The target is an MmcQ-like protein from Bacillales: MVTTDDVRDLALSLSETEEHEHLGKLSFRVRNKIFAVIQPDGVSVAMKTTHDNREAYTSIAPEVFRVPDSFAKLSFMMVRIDRINQKEFGDLLIQAWKLVSPKKLVKAYSESCNR

The starting binder is an antibody Fv: VH: QVQLVQSGAEVKKPGASVKVSCKASGYIPLIASFNWMRQAPGQGLEWMGWILTLSGSTKYADKFQGRVTFTLDTSISTAYMELSRLRSDDTAVYYCARDKSLSDSLQYWGQGTLVTVSS VL: DVVMTQSPLSLPVTLGQPASISCRSSQSPPFSSKSSSFHWYLQKPGQSPQLLIYKLSNRASGVPDRFSGSGSGTDFTLKISRVEAEDVGVYYCMQERITPDTFGQGTKLEIK

Backbone model:
């Protein structure tokens, strides 16, 4: 399983990620675009995604992934970090970061992973 | 709870490819990884990479990048490892292992598949 | 790559005596020592590896309480309080925090 400390450490390891705290929520952003928000309950993370992926993920594993009504107009999903392994969560977090990052930043990341 | 059964031993010539299967049965977590390791005779364990069950994303150790491919057939709960352009130093026992989704550790191991590469 | 260095590589032990195996990583993980990234495996003769200790100090299911793991920073230790005949095999430490995942070289435990 994944802890909130794990989420924070993973998110801040990604280039140009900034952490913001507001009303018990910790958001992670690239150039002020949010890609992840730790919820006050300490077990839920709102994560940037695509419409297609969140539809697939909520169908496959509804105990892990859900779309609250408040997210209907957003490209986000809620993830239970106490119900997912670190490798799968890390992959999802990197994808969320890519979705909000400039193309040059994403290219630099891909090149560093190949090396 | 989870049992991993690998395909049988293989004998290959240099330059060929091998495809090893790893079938999971028992209680199968919806979200996990399949990891592949190998062990040359008399040597230690070497991690080759993993494939994720949710996304199908793969990670390969640099040493194998370009020669190894991991795939999944989720309909039969089976992972595959294909290693191409075999050479004699690829002779090893190949293991699949699967994490226990909440512990993030390799709890479940296959019995191993001996791949022998010889002229 | 993170190099995991085990000591000793060969460990002859008298039945009933304690044993200790050290593992040192070449890099400190950025997370706390309680992260899910550090594990111990045992490979008994002729068998697949089996999980012994996960996340630094947690015993896997069915592992006797004579096995314990500890460590901090880059230094990790597996202890067996009283060695039994069934403990013979090769012990591997492993890290999975920094890709590629790496194993130590193995410590062969034998009864002398």
């Amino acid at each position: 399983m994944v802890t909130t400390d794990d989420v924070r450490d993973l998110a801040l390891s990604l280039s140009e990620t900034e952490e913001h705290e507001h009303l018990g929520k910790l958001s992670f952003r690239v150039r002020n675009k949010i890609f992840a928000v730790i919820q006050p309950d300490g077990v839920s993370v709102a994560m940037k995604t695509t419409h297609d992926n969140r539809e697939a993920y909520t169908s496959i594993a509804p105990e892990v992934f859900r779309v609250p009504d408040s997210f209907a107009k957003l490209s986000f999903m809620m993830v239970r970090i106490d119900r997912i392994n670190q490798k799968e969560f890390g992959d999802l977090l990197i994808q969320a970061w890519k979705l909000v990052s400039p193309k040059k930043l994403v290219k630099a990341y891909s090149e560093s992973c190949n090396r | 709870q989870v049992q991993l059964v690998q395909s049988g031993a293989e004998v290959k010539k240099p330059g060929a490819s091998v495809k090893v299967s790893c079938k999971a049965s028992g209680y199968i977590p919806l979200i996990a990884s399949f990891n592949w390791m190998r062990q040359a005779p008399g040597q230690g364990l070497e991690w080759m990479g993993w494939i994720l069950t949710l996304s199908g994303s793969t990670k390969y150790a640099d040493k194998f990048q370009g020669r190894v491919t991991f795939t999944l057939d989720t309909s039969i709960s089976t992972a595959y490892m294909e290693l191409s352009r075999l050479r004699s130093d690829d002779t090893a026992v190949y293991y699949c292992a699967r994490d226990k989704s909440l512990s993030d550790s390799l709890q479940y191991w296959g019995q191993g598949t001996l791949v022998t590469v010889s002229s | 790559d993170v190099v995991m260095t085990q000591s000793p590589l060969s460990l002859p032990v008298t039945l009933g005596q304690p044993a200790s195996i050290s593992c040192r990583s070449s890099q400190s993980p950025p997370f706390s020592s309680k992260s899910s990234s550090f594990h111990w495996y045992l490979q008994k003769p002729g068998q697949s590896p089996q999980l012994l200790i996960y996340k630094l100090s947690n015993r896997a299911s069915g592992v006797p309480d004579r096995f314990s793991g500890s460590g901090s920073g880059t230094d990790f230790t597996l202890k067996i309080s009283r060695v039994e005949a069934e403990d013979v095999g090769v012990y591997y430490c492993m890290q999975e925090r920094i890709t590629p995942d790496t194993f130590g070289q193995g410590t062969k435990l034998e009864i002398k």

The site centres on the target's loop and helix from Arg83 to Leu92, flanked by a hydrophobic patch around Tyr57 and Phe65 and by the N-terminal region. Binder residues carry H: for the heavy chain or L: for the light chain, target residues have no prefix, and each chain is numbered sequentially. Every design is made from, and compared with, the best one so far, called the parent. All structures and effects on binding are computed, and none has been tested experimentally.

Q: What happens with H:L54I in CDR-H2 and L:F31I in CDR-L1?

A: Predicted affinity falls sharply. In the parent, H:Leu54 rests against Tyr57, Ile60, Phe65 and Leu92, while L:Phe31 touches Asp9. The design cannot be placed reliably on the target. Isoleucine's branching near the backbone may fit poorly, but neither mutation can be blamed alone.

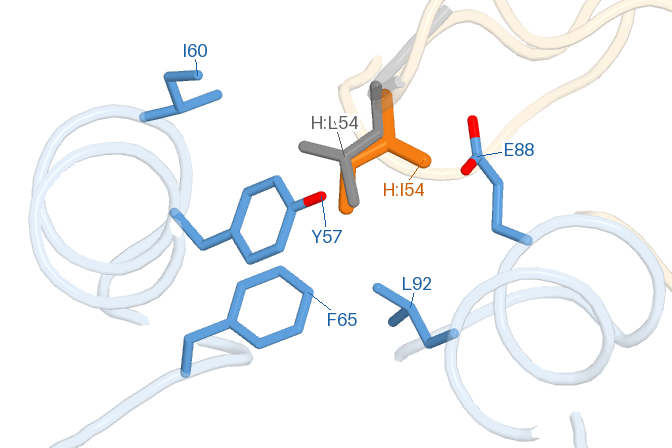
H:L54I overlaid on the parent's pose near Tyr57, Phe65 and Leu92, with the old side chain gray, the new one orange and target residues blue. Only one of the repeated predictions is pictured each time, with dashes for its possible hydrogen bonds; the description keeps to bonds found in a majority of the models.

Q: How does H:S57H in CDR-H2 fare?

A: Predicted affinity rises, and this design becomes the parent. Histidine keeps serine's hydrogen bond to Asp91 and adds packing against Asp91 and Gln95, which probably explains some of the gain. Elsewhere, L:Ser37 gains a hydrogen bond to Gln86, and L:Arg97 a salt bridge with Asp6.

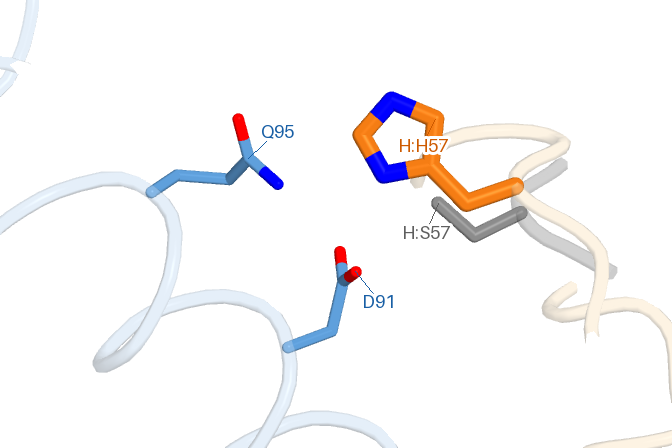
H:S57H beside target Asp91 and Gln95.

Q: What follows from pairing H:S33G in CDR-H1 with L:R97Y in CDR-L3?

A: The pair raises predicted affinity and is carried forward. H:Ser33 only grazes the target, as does the glycine replacing it. L:Tyr97 gives up the Asp6 salt bridge and finds no lasting contact. L:Ser33 now lies against Asp6, while hydrogen bonds from L:Ser35 to Asp6 and L:Ser37 to Gln86 disappear. These contacts do not readily explain the rise, and neither mutation can take sole credit.

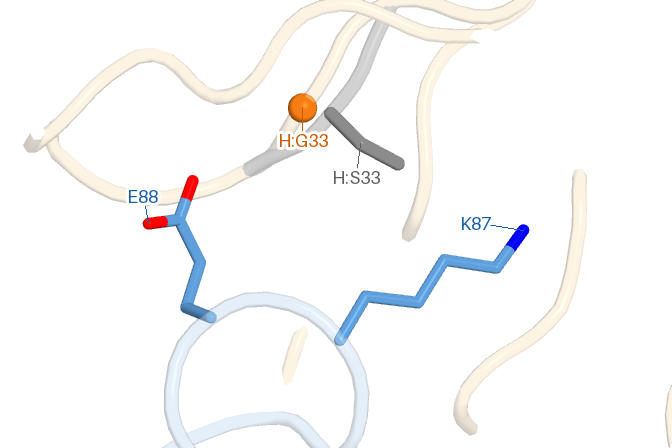
H:S33G with target Lys87 and Glu88.

Q: What does L:S33K in CDR-L1 do?

A: It lowers predicted affinity. The serine nestles against Asp5 and Asp6 and hydrogen-bonds to Asp9. Despite these acidic neighbours, lysine makes no stable contact, and L:Phe31 loses its packing with Asp9. A compact fit seems to matter more here than complementary charge.

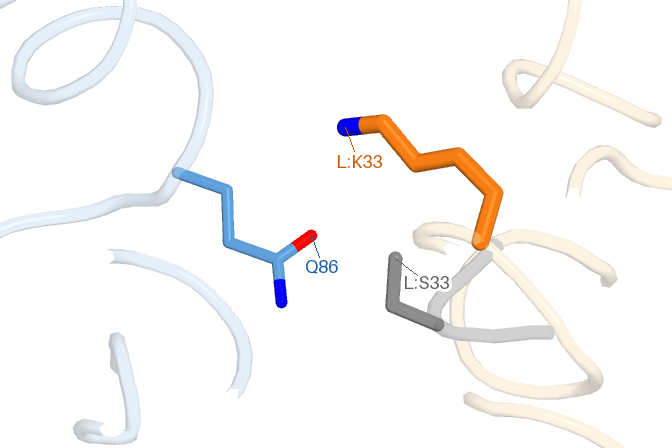
L:S33K and target Gln86, with the parent overlaid on the new pose.

Q: How do H:H57G and the CDR-H3 mutation H:D104Y fare together?

A: There is a large fall in predicted affinity, and no dependable bound arrangement emerges. Glycine removes the ring that meets Asp91 and Gln95, while bulky tyrosine replaces an aspartate that hydrogen-bonds to the backbone of Met1 and Gln86. Either change could be responsible.

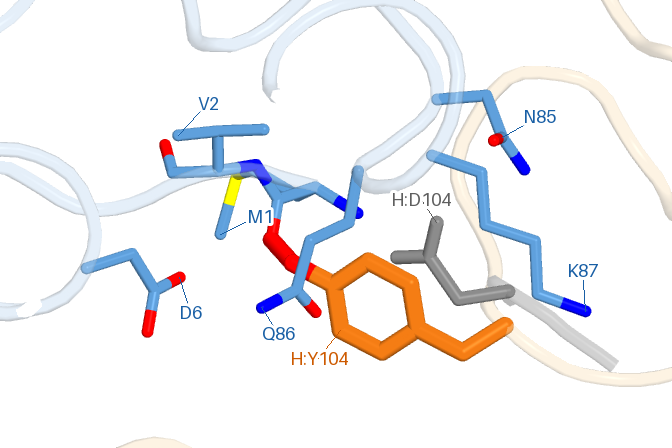
H:D104Y among target residues including Met1, Asn85 and Gln86.

Q: What about H:D104N alone?

A: Predicted affinity falls. Asparagine still touches and hydrogen-bonds to Gln86, but lacks aspartate's bond to Met1 and its packing against Asn85. A carboxylate, which accepts hydrogen bonds through either oxygen, probably suits the target backbone better than an amide of similar size.

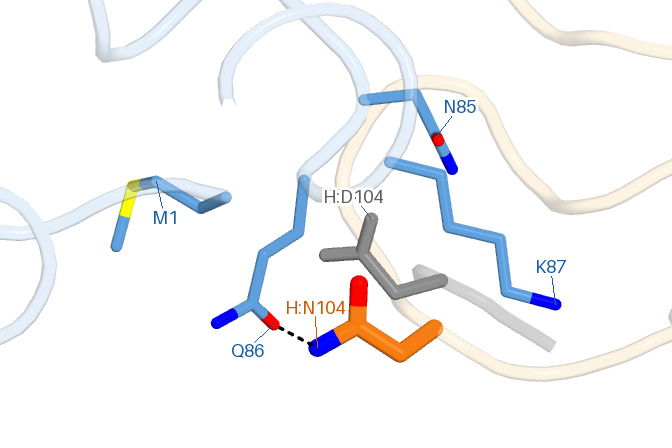
H:D104N with target Met1, Asn85, Gln86 and Lys87.

Q: What is the effect of H:L102T in CDR-H3?

A: Predicted affinity is about the same, so leucine stays. In this parent, H:Leu102 forms a main-chain hydrogen bond with the backbone of Met1, whereas threonine only brushes that residue. Losing the bond appears to cost little in this setting.

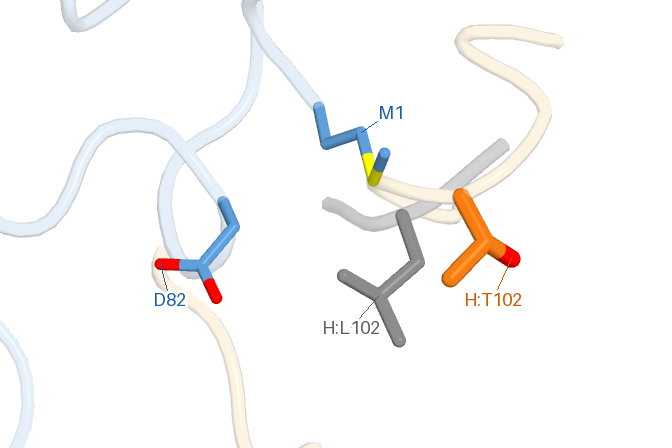
H:L102T near target Met1 and Asp82.

Q: How does L:D101E in CDR-L3 compare with the parent?

A: Predicted affinity holds level, and the mutation is not kept. Aspartate and glutamate each form a salt bridge with Lys87, suggesting that the flexible lysine accommodates an acid of either length.

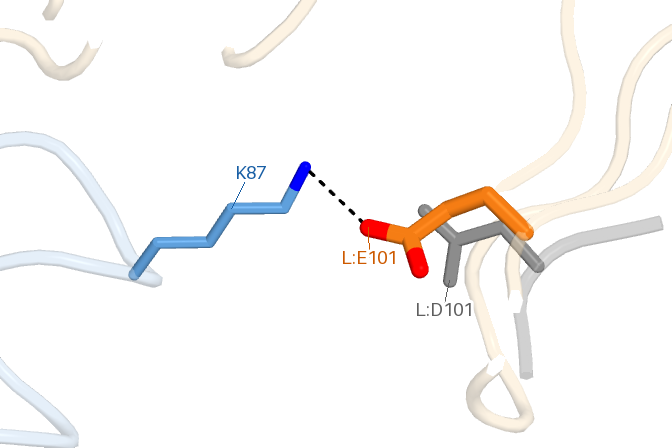
L:D101E beside target Lys87.

Q: What comes of H:Q107D in CDR-H3?

A: Predicted affinity rises, making this the new parent. Neither glutamine nor aspartate has a persistent target contact here, so the effect is probably indirect. In CDR-H1, H:Ile31 gains a backbone-to-backbone hydrogen bond with Asn85, H:Ala32 settles against Asn85, and the backbone of H:Gly33 bonds to Glu88. Meanwhile, H:Asp104 stops packing against Asn85.

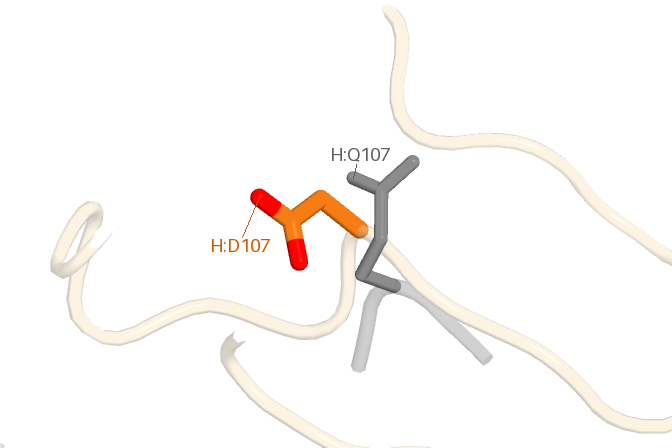
H:Q107D, with no target residue near enough to be drawn.

Q: What happens when H:L52Y in CDR-H2 accompanies L:S33N?

A: Predicted affinity drops steeply, and the modelled placement becomes unreliable. In the parent, H:Leu52 lies across Lys87, Glu88 and Asp91, while L:Ser33 touches Asp5 and Asp6 and hydrogen-bonds to Asp9. Both replacements are larger and may crowd the interface, though their effects cannot be separated.

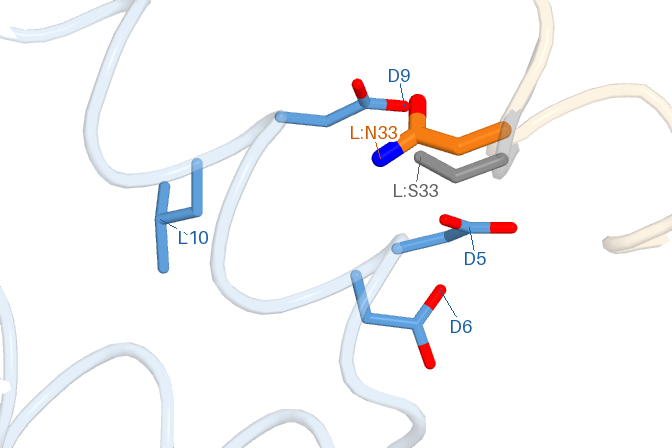
L:S33N overlaid on the parent's pose near target Asp5, Asp6, Asp9 and Leu10.

Q: How does a design with H:I31T and H:L102G fare?

A: Its predicted affinity falls far below the parent's. H:Ile31 packs against Ala61, Ile84 and Glu88 and bonds to Asn85, but threonine meets only Val64. H:Leu102 now rests against Met1, Arg83, Ile84 and Asn85, whereas glycine scarcely reaches Met1. H:Leu30 gains contact with Ile60, but H:Ala32 loses Asn85, H:Gly33 its bond to Glu88, and H:Leu54 its contact with Leu92. Removing hydrophobic bulk plausibly loosens the interface, with each mutation's share unknown.

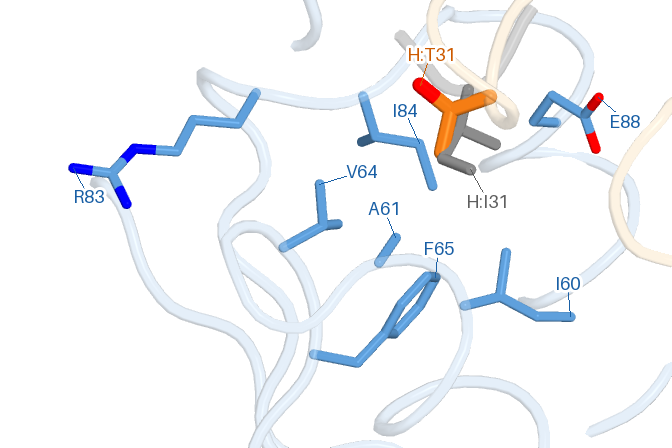
H:I31T amid target residues including Ala61, Val64, Ile84 and Glu88.

Q: What does H:L54H do?

A: It causes a large fall in predicted affinity. Leucine sits against Tyr57, Phe65 and Leu92, with its backbone bonded to Glu88, while the histidine design has no trustworthy placement. A polar ring probably suits this hydrophobic patch poorly. The earlier isoleucine design hints that shape matters too, although it carries a second mutation.

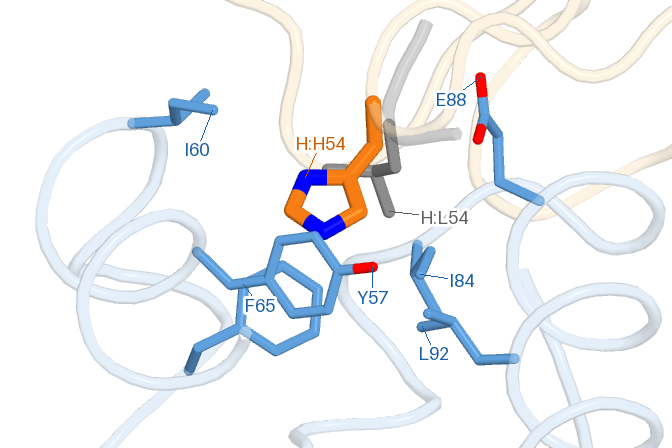
H:L54H overlaid on the parent's pose near target Tyr57, Phe65, Glu88 and Leu92.

Q: What is the result of H:T53V in CDR-H2?

A: Predicted affinity is essentially unchanged, and threonine stays. Valine loses the side-chain hydrogen bond to Glu88 but preserves the one from the backbone, so the hydroxyl appears dispensable.

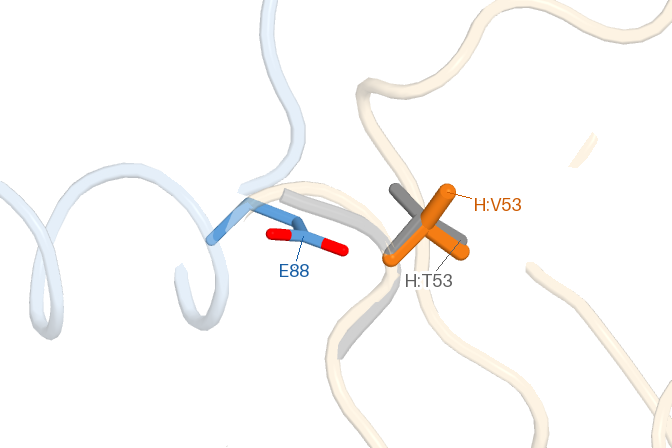
H:T53V beside target Glu88.

Q: How does H:L102V compare?

A: Predicted affinity falls. Valine only skims Met1, losing leucine's backbone bond there and its packing along Arg83, Ile84 and Asn85. H:His57 also loses contact with Gln95. Similarly sized threonine is tolerated in an earlier parent where leucine lacks this packing, so the longer side chain may matter only once it engages the loop.

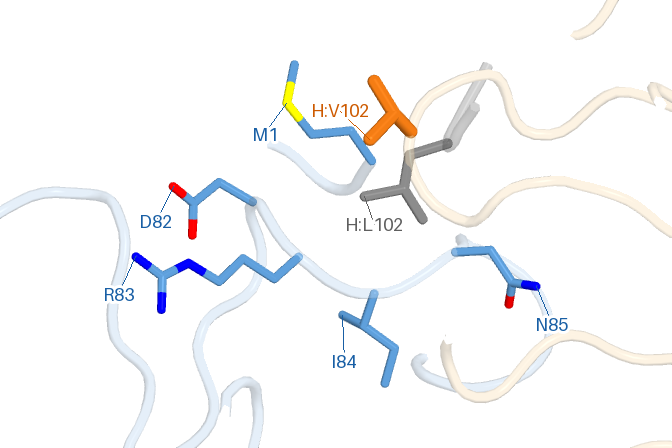
H:L102V with target Met1, Arg83, Ile84 and Asn85.

Q: What happens with H:L52V?

A: Predicted affinity falls a long way. Leucine spans Lys87, Glu88 and Asp91, and the shorter valine may be unable to cover this face of the helix. The modelled complex is too uncertain to show its new contacts.

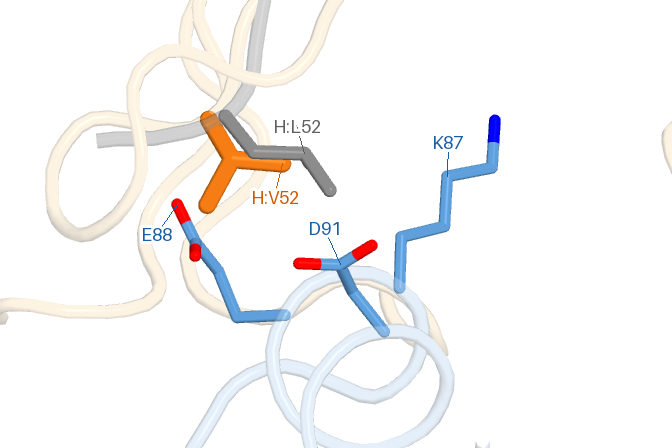
H:L52V overlaid on the parent's pose near target Lys87, Glu88 and Asp91.

The best design carries H:S33G, H:S57H, H:Q107D and L:R97Y, with a confidently modelled interface and predicted affinity far above the start: VH: QVQLVQSGAEVKKPGASVKVSCKASGYIPLIAGFNWMRQAPGQGLEWMGWILTLSGHTKYADKFQGRVTFTLDTSISTAYMELSRLRSDDTAVYYCARDKSLSDSLDYWGQGTLVTVSS VL: DVVMTQSPLSLPVTLGQPASISCRSSQSPPFSSKSSSFHWYLQKPGQSPQLLIYKLSNRASGVPDRFSGSGSGTDFTLKISRVEAEDVGVYYCMQEYITPDTFGQGTKLEIK

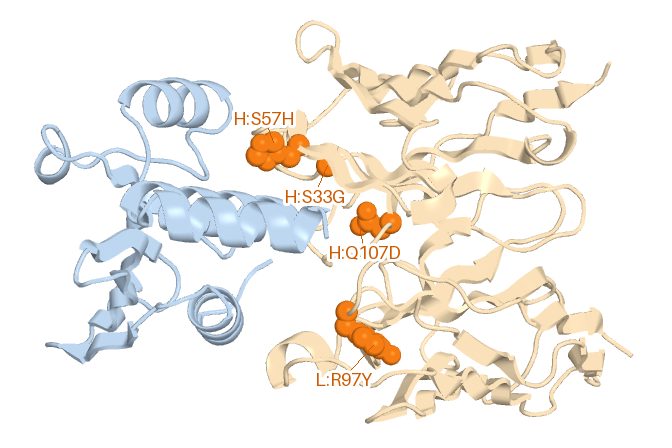
The whole final complex, with the target pale blue, the binder pale orange and side chains that differ from the start as orange spheres.

Against this target, the predictions favor leucine at H:54 for the hydrophobic patch, at H:52 for the central helix, and at H:102 for Met1 and the loop from Arg83 to Asn85. H:Ile31 adds packing nearby, though its contribution is not isolated. Among polar positions, they favor H:His57 against Asp91 and Gln95, H:Asp104 facing the backbone of Met1 and Gln86, and the small L:Ser33 beside Asp9. Lys87 pairs with L:Glu96 and with either acid at L:101. H:Asp107, and the combination of H:Gly33 with L:Tyr97, also raise predicted affinity, perhaps by adjusting how the loops sit.

Threonine or valine serves at H:53. The changes to avoid, on these predictions, are shortening a well-packed leucine, putting a polar ring at H:54, neutralizing H:Asp104, and placing lysine at L:33 simply because the nearby surface is acidic.